# Mutations in a minibinder against FliW

The target is the flagellar assembly factor FliW from Thalassospira.

Target sequence: MILETNIMAESQPLDEQANSVELNTRFGQLTLDRSKAISMNAKMLGFSDSSHFGLIDIPGNAKLPYKLWQSYDNENVSFIVYPYMTGNEIVDFQEIQDAATHHGVAPEDVAAVFVVKIDKHEDGKLSLSVNLQAPIIIDTAKQTAWQHIFPHNKYPVDFAL

Starting binder sequence: MSLTLAQLILVFRSMIPFFSGSAVRKLRRVQRRYEAGELTEEEAAEEFEDILRKAMEELEKREREARRRERGGRRRRRRRRR

Predicted complex (target, then binder):
């Protein structure tokens, strides 16, 4: 039988070169959509090799309000983040809006997340805290972000949730 | 302020690649005992936190020793000549 349909020619992905990224992170294997990558306008302090990030669900984390801020560029660069939510206002959102306005972000496109830290106390107890002093502010329409630093210790770097 | 068992498990997951095999086995045993109903949530959280704290202390110690070896490697070679 002649294979004139030649199905093998249809295996060539002409229009989807690496549309997804496969990462083996310490939180598990992730498949990230490149079209949803968020470009950092200013790089996170100490992570200059990572310029594209995603806001990703943590595998197996159904009950906690945390997500991952995951580098597309380096699978070993992952931050646990706490998203800002209306109704649980741990900062004055107007200040986040004001910062975003200075960066040309439309008010309806502003999102913010806070980096989560693990703290070890002198009594041997552990706690989780969030860095309110340096939110990652996201322009959801342009898919850009930067880590904004509020002036002079206005907010704690270790706010207990 | 005490972390919930769910929060402690999340911390553990974030640190697995850095912990010793012994620490990972102990923490997984606590999880299995909790899942089997052998521990209350409070008992599991307490035991989990204690083991996790000790594992983090060991990691900190190993990291300090590794940094000293990188800086003092030439000093260690000189001492071996004595």
């Amino acid at each position: 039988m002649i294979l004139e349909t030649n199905i093998m020619a249809e295996s060539q992905p002409l229009d989807e070169q690496a549309n997804s990224v496969e990462l083996n992170t310490r939180f598990g294997q992730l498949t990230l959509d490149r079209s949803k990558a968020i470009s950092m306008n200013a790089k996170m302090l100490g992570f200059s090799d990572s310029s594209h990030f995603g806001l990703i669900d943590i595998p197996g984390n159904a009950k906690l309000p945390y997500k991952l801020w995951q580098s597309y560029d380096n699978e070993n660069v992952s931050f646990i983040v706490y998203p800002y939510m209306t109704g649980n206002e741990i900062v004055d959102f107007q200040e986040i809006q004001d910062a975003a306005t200075h960066h040309g972000v439309a008010p309806e496109d502003v999102a913010a997340v806070f980096v989560v830290k693990i703290d070890k106390h002198e009594d041997g107890k552990l706690s989780l805290s969030v860095n309110l002093q340096a939110p990652i502010i996201i322009d959801t329409a342009k898919q850009t972000a930067w880590q904004h630093i509020f002036p002079h210790n206005k907010y704690p770097v270790d706010f207990a949730l | 302020m005490s972390l919930t068992l769910a929060q402690l498990i999340l911390v553990f997951r974030s640190m697995i690649p850095f912990f010793s095999g012994s620490a990972v086995r102990k923490l997984r045993r606590v999880q299995r005992r909790y899942e089997a109903g052998e521990l209350t949530e409070e008992e599991a959280a307490e035991e989990f936190e204690d083991i996790l704290r000790k594992a983090m202390e060991e990691l900190e110690k190993r990291e300090r020793e590794a940094r000293r070896r990188e800086r003092g490697g030439r000093r260690r070679r000189r001492r071996r000549r004595r």

All structures and binding outcomes here are computed, not measured.

## V11I + S14R

In the binder's first helix, V11 touches target I118, while S14 contacts target F27 and hydrogen-bonds through its backbone to target R26. Predicted affinity falls sharply relative to the starting design, which remains the current lead. No reliable complex emerges; a long, charged arginine may suit this hydrophobic patch poorly.

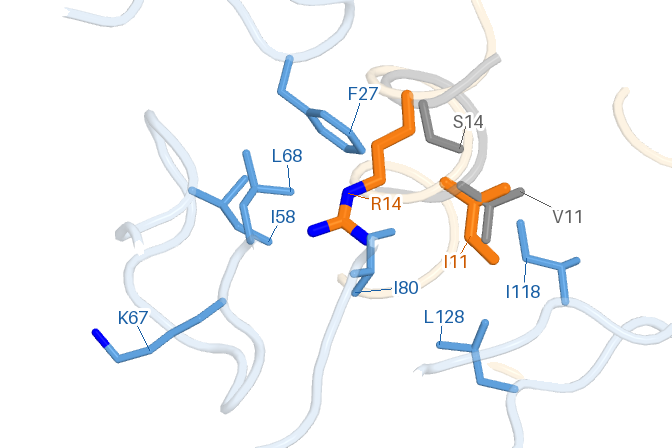
V11I + S14R overlaid on the earlier pose near target F27, I80 and I118, with old side chains gray, new ones orange and target residues blue. Throughout, dashed lines are the polar contacts of just the one model drawn; the description keeps to bonds found in a majority of the models.

## L8V + V11L

Binder L8 grazes target L126, and V11 rests against target I118. The mutant is expected to bind far more weakly than the current lead. Its placement is uncertain. Both mutations keep hydrophobic character, so side-chain shape may matter here.

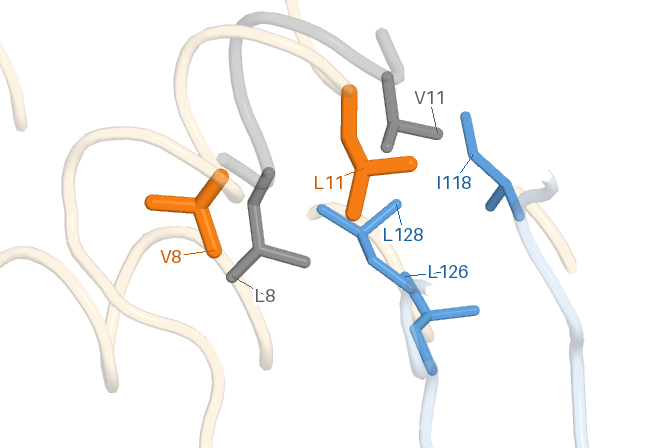
L8V + V11L with target I118, L126 and L128.

## R53A + R81L

In the binder's third helix, R53 touches target G124 and hydrogen-bonds to its backbone; R81 makes no lasting contact. In silico, this is a large upgrade, and it becomes the current lead. A53 still touches G124, and L81 stays clear. Binder E49 gains a salt bridge to target K125, and binder M56 reaches target I118. Removing a bulky cation near target lysines may help the helix settle, though neither mutation is tested alone.

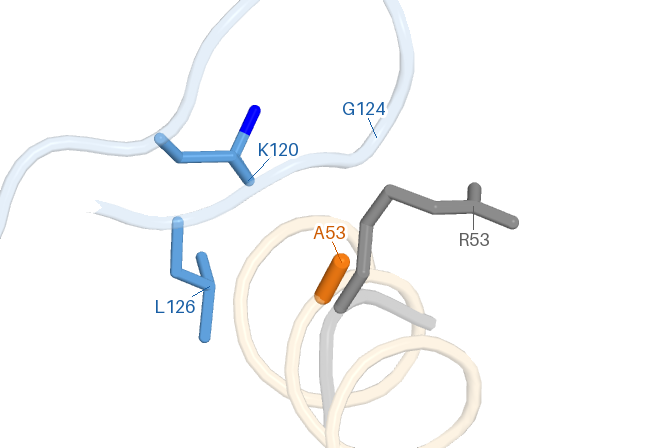
R53A with target K120, G124 and L126.

## S14E + E57Y

Binder S14 sits by target R26 and F27, and binder E57 forms a salt bridge with target K120. With both mutations, the binder is expected to bind much worse than the current lead. No dependable pose results. Placing charge against a hydrophobic patch and removing the salt bridge could each contribute.

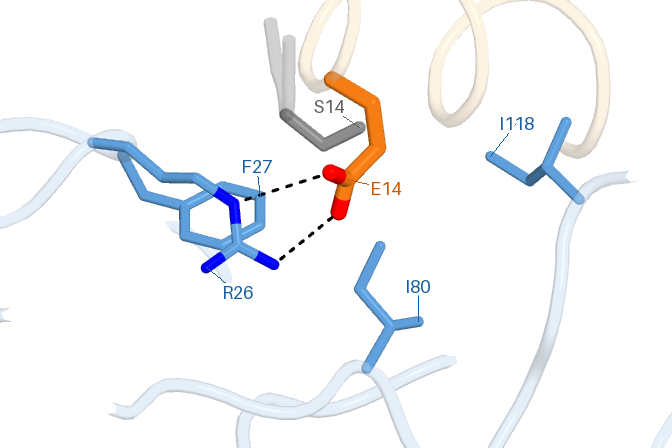
S14E with target R26, F27, I80 and I118.

## L10I + R13Y

Binder L10 nestles among target F27, I58, L64, Y66 and I80, while binder R13 hydrogen-bonds to the backbone of target F27 and P59. Computed affinity drops far below the current lead's, and the binding mode is unresolved. Beta-branched isoleucine may fit the pocket badly, and tyrosine probably cannot reproduce arginine's hydrogen bonds.

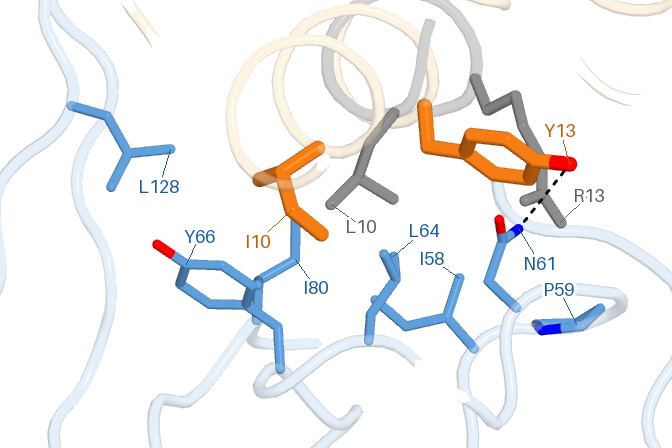
L10I + R13Y with target I58, P59, L64, Y66 and I80.

## E49Y + M56Y

Binder E49 touches target K125 and L126, forming a salt bridge with the former and a backbone hydrogen bond with the latter. Binder M56 contacts target I118, K120 and L126. Much weaker binding than the current lead's is predicted, without a trustworthy complex. The salt bridge is forfeited, and a rigid ring may not fit where flexible methionine does.

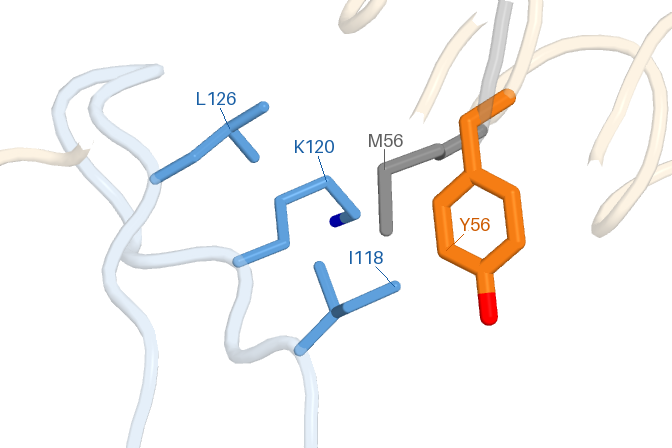
M56Y overlaid on the earlier pose, with target I118, K120 and L126.

## M1R + S14Y + E60L

Binder M1 brushes target L126 and L161, S14 adjoins target R26 and F27, and E60 pairs with target K120. The computed result is an upgrade, and the mutant becomes the current lead. Y14 keeps its backbone bond to R26, lies against target R26, F27, I80 and I118, and hydrogen-bonds to the target S78 backbone. R1 touches L161 and bonds to its backbone, binder R13 now leans on F27, and L60 makes no persistent contact. Filling the hydrophobic patch with a ring plausibly helps, although the mutations' effects are inseparable.

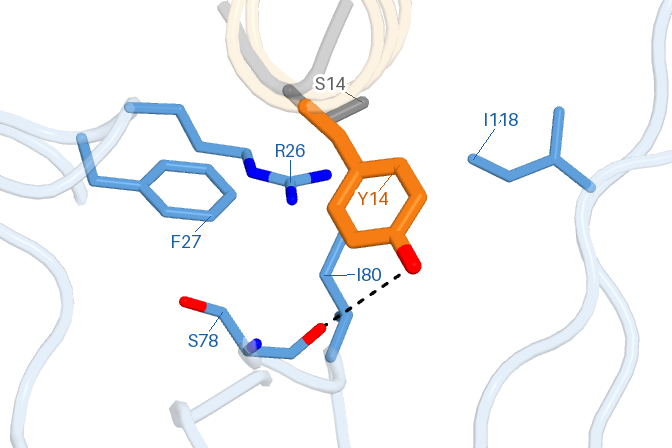
S14Y with target R26, F27, S78, I80 and I118.

## Q7N + L10F

Binder Q7 touches target L64 and L128 and hydrogen-bonds to target Y66; binder L10 occupies the neighboring pocket. These mutations are expected to leave binding far worse than the current lead's. The model cannot place the mutant reliably. Asparagine may be too short to reach Y66, and phenylalanine may crowd the pocket.

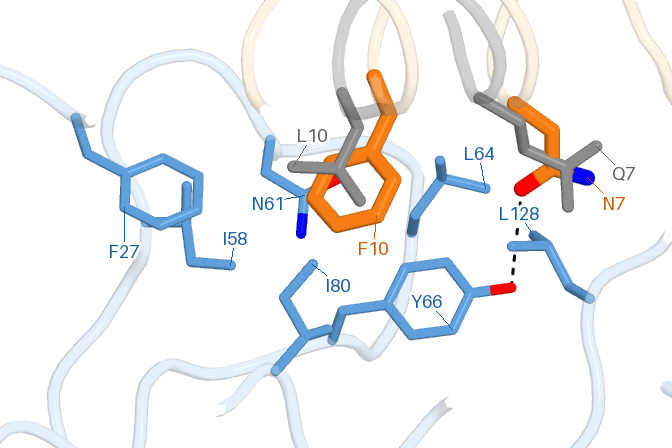
Q7N + L10F with target F27, I58, L64, Y66 and L128.

## L10K + E49G

Binder L10 fills the hydrophobic pocket, and E49 holds target K125 and L126. Predicted affinity decreases steeply from the current lead's, with no convincing pose. Burying lysine is probably costly, while glycine removes the salt bridge and may loosen the helix.

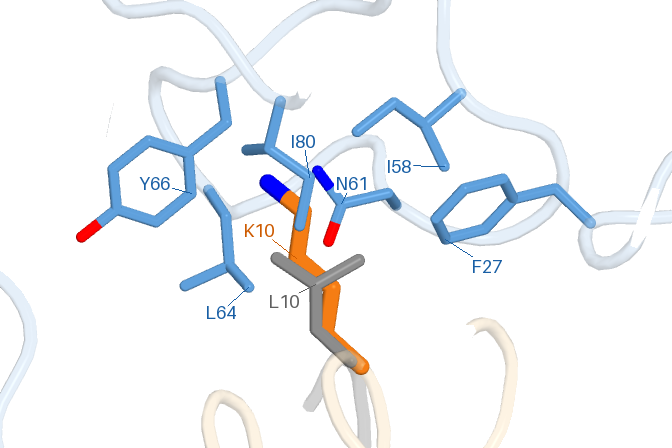
L10K overlaid on the earlier pose, with target F27, I58, Y66 and I80.

## Q7E + E57D

Binder Q7 hydrogen-bonds to target Y66, and E57 pairs with target K120. The mutant is predicted to bind more strongly, and it takes over as the current lead. E7 and D57 preserve their predecessors' contacts, while binder L10 loses target L64 and binder Y14 loses its bond to target S78. These contacts do not explain the gain.

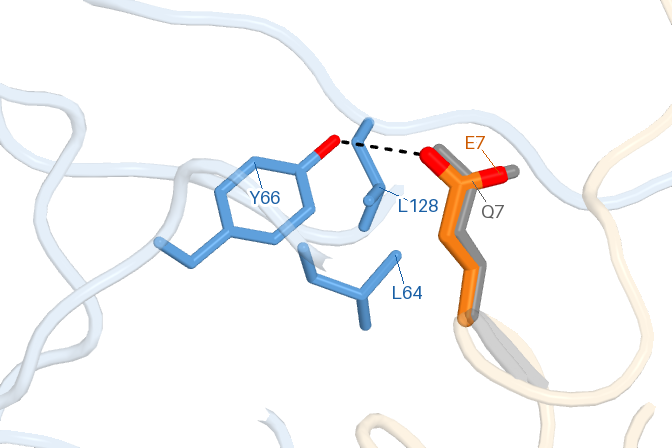
Q7E with target L64, Y66 and L128.

## A6L + L52K

Binder A6 touches target L64, and binder L52 touches target L126. Checked in silico, the mutant is a large downgrade from the current lead and has no well-defined pose. Leucine may be too bulky at position 6, or lysine may spoil the hydrophobic contact with L126.

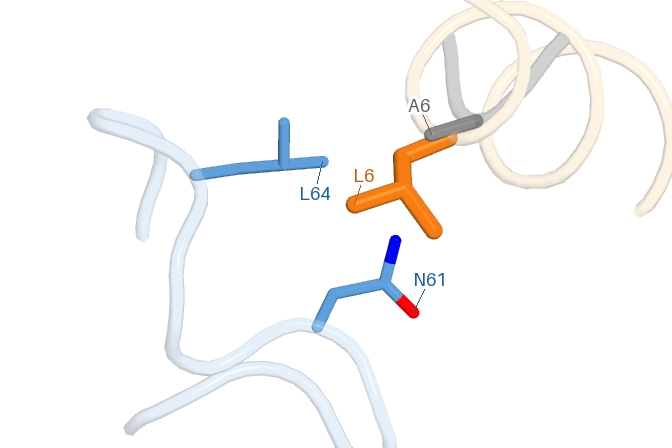
A6L with target N61 and L64.

## A6E + R76A

Binder A6 lies against target L64, whereas R76 has no stable partner on the target. The mutant is expected to bind about as well as the current lead, which is retained. E6 touches target K63 as well as L64, and A76 stays uninvolved. Position 6 apparently has room for a longer polar side chain.

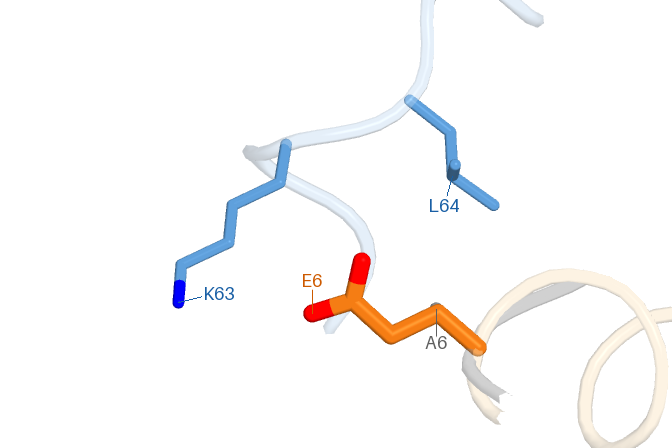
A6E with target K63 and L64.

## P17Y + E49Y

Binder P17 rests on target R26, and E49 engages target K125 and L126. Modelled affinity decreases relative to the current lead. Y17 retains R26; Y49 touches L126 and bonds to the target G124 backbone, but the salt bridge is gone, a plausible cost. Binder L3, Y14 and A53 lose target S127, R26 and K120 packing, respectively. Since E49Y permits a pose here, M56Y may have driven the earlier collapse.

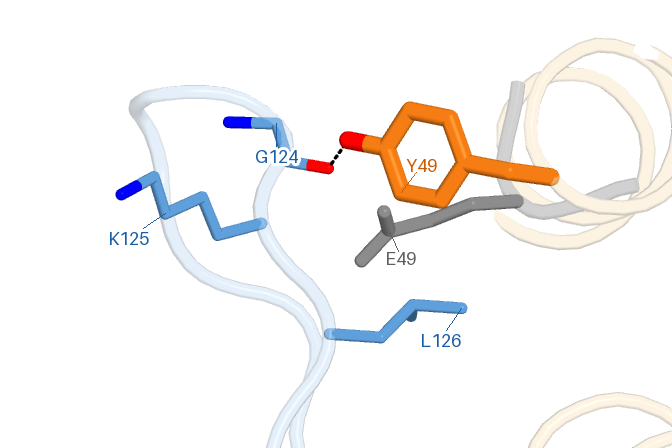
E49Y with target G124, K125 and L126.

## L3E + Y14S + F18K

Binder L3 lies along target L126, S127 and L128, Y14 covers the patch around target F27, and F18 skims target R26. Binding is predicted to be far weaker than the current lead's. E3 keeps S127 and bonds to the L128 backbone but gives up both leucine packing contacts. S14 scarcely reaches its patch, K18 disengages, and binder R1 loses its bond to target L161. Lost hydrophobic burial is the likely cause.

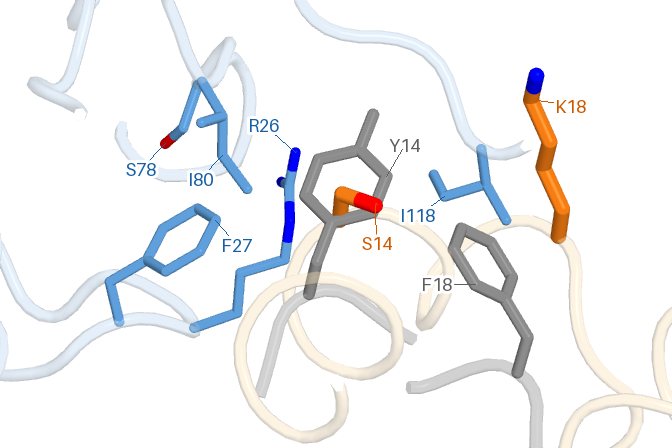
Y14S + F18K with target R26, F27, I80 and I118.

## L10F + Y14W

Binder L10 and Y14 share target F27 and I80. Computationally, this is a downgrade from the current lead. F10 adds target N61 and L64 but leaves F27; W14 adds target S78 and F79 but leaves R26. Binder A6 loses L64, and binder E7 and R13 lose their bonds to target Y66 and F27. The larger rings may displace the helix.

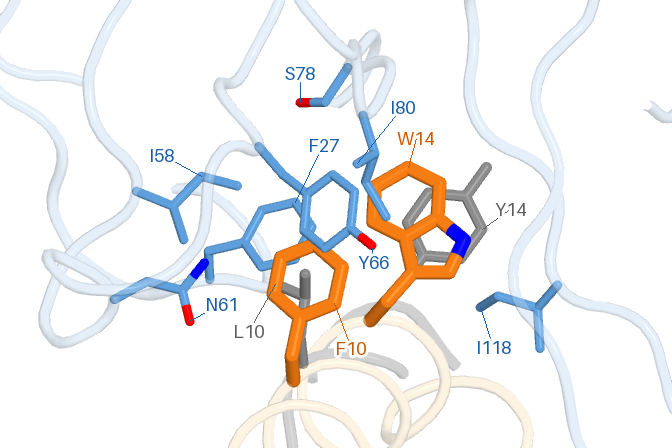
L10F + Y14W with target F27, I58, Y66, I80 and I118.

## V11I + R13F + Y14V

Binder V11 touches target I118, R13 bonds to the backbone of target F27 and P59, and Y14 spans target R26, F27, I80 and I118. The mutant is expected to bind worse than the current lead. I11 adds target L128, but F13 only touches F27, and V14 keeps its backbone bond to R26 without packing against it. Lost hydrogen bonds and reduced coverage probably outweigh the addition. A pose survives with V11I, casting suspicion on S14R in the first mutant.

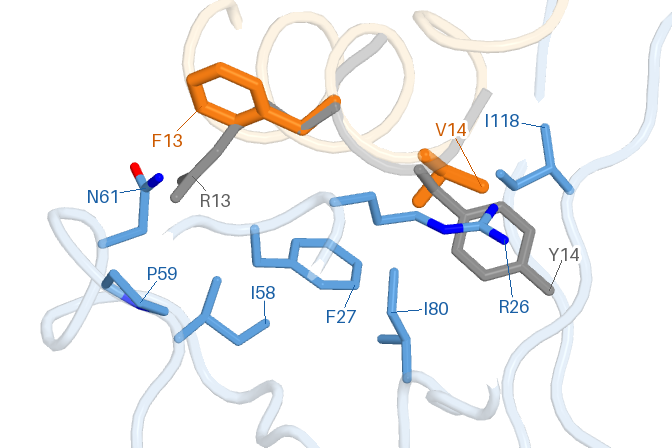
R13F + Y14V with target R26, F27, P59, I80 and I118.

## Final design and target preferences

The best design carries M1R + Q7E + S14Y + R53A + E57D + E60L + R81L. It is predicted to bind far better than the start, with a confidently modelled interface.

Final binder sequence: RSLTLAELILVFRYMIPFFSGSAVRKLRRVQRRYEAGELTEEEAAEEFEDILAKAMDELLKREREARRRERGGRRRRRRRLR

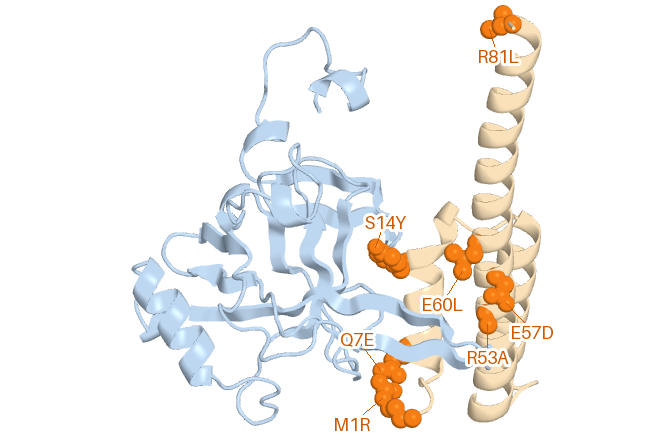
The final complex, with the target pale blue, the binder pale orange and side chains differing from the start as orange spheres.

Because mutations come in groups, single-position preferences are inferences. The predictions favor a hydrophobic core of binder L10, V11 and Y14 against target F27, I58, Y66, I80 and I118, with binder L3, L52 and M56 covering target L126. Around it, they favor glutamate at position 7 for target Y66, arginine at 13 for the target backbone, acidic residues at 49 and 57 for target K125 and K120, and a small residue at 53. Position 6 tolerates alanine or glutamate.

The predictions disfavor charge at binder positions 3, 10, 14 and 52, replacing L10, making Y14 smaller or larger, and aromatic rings at 13, 49, 56 and 57.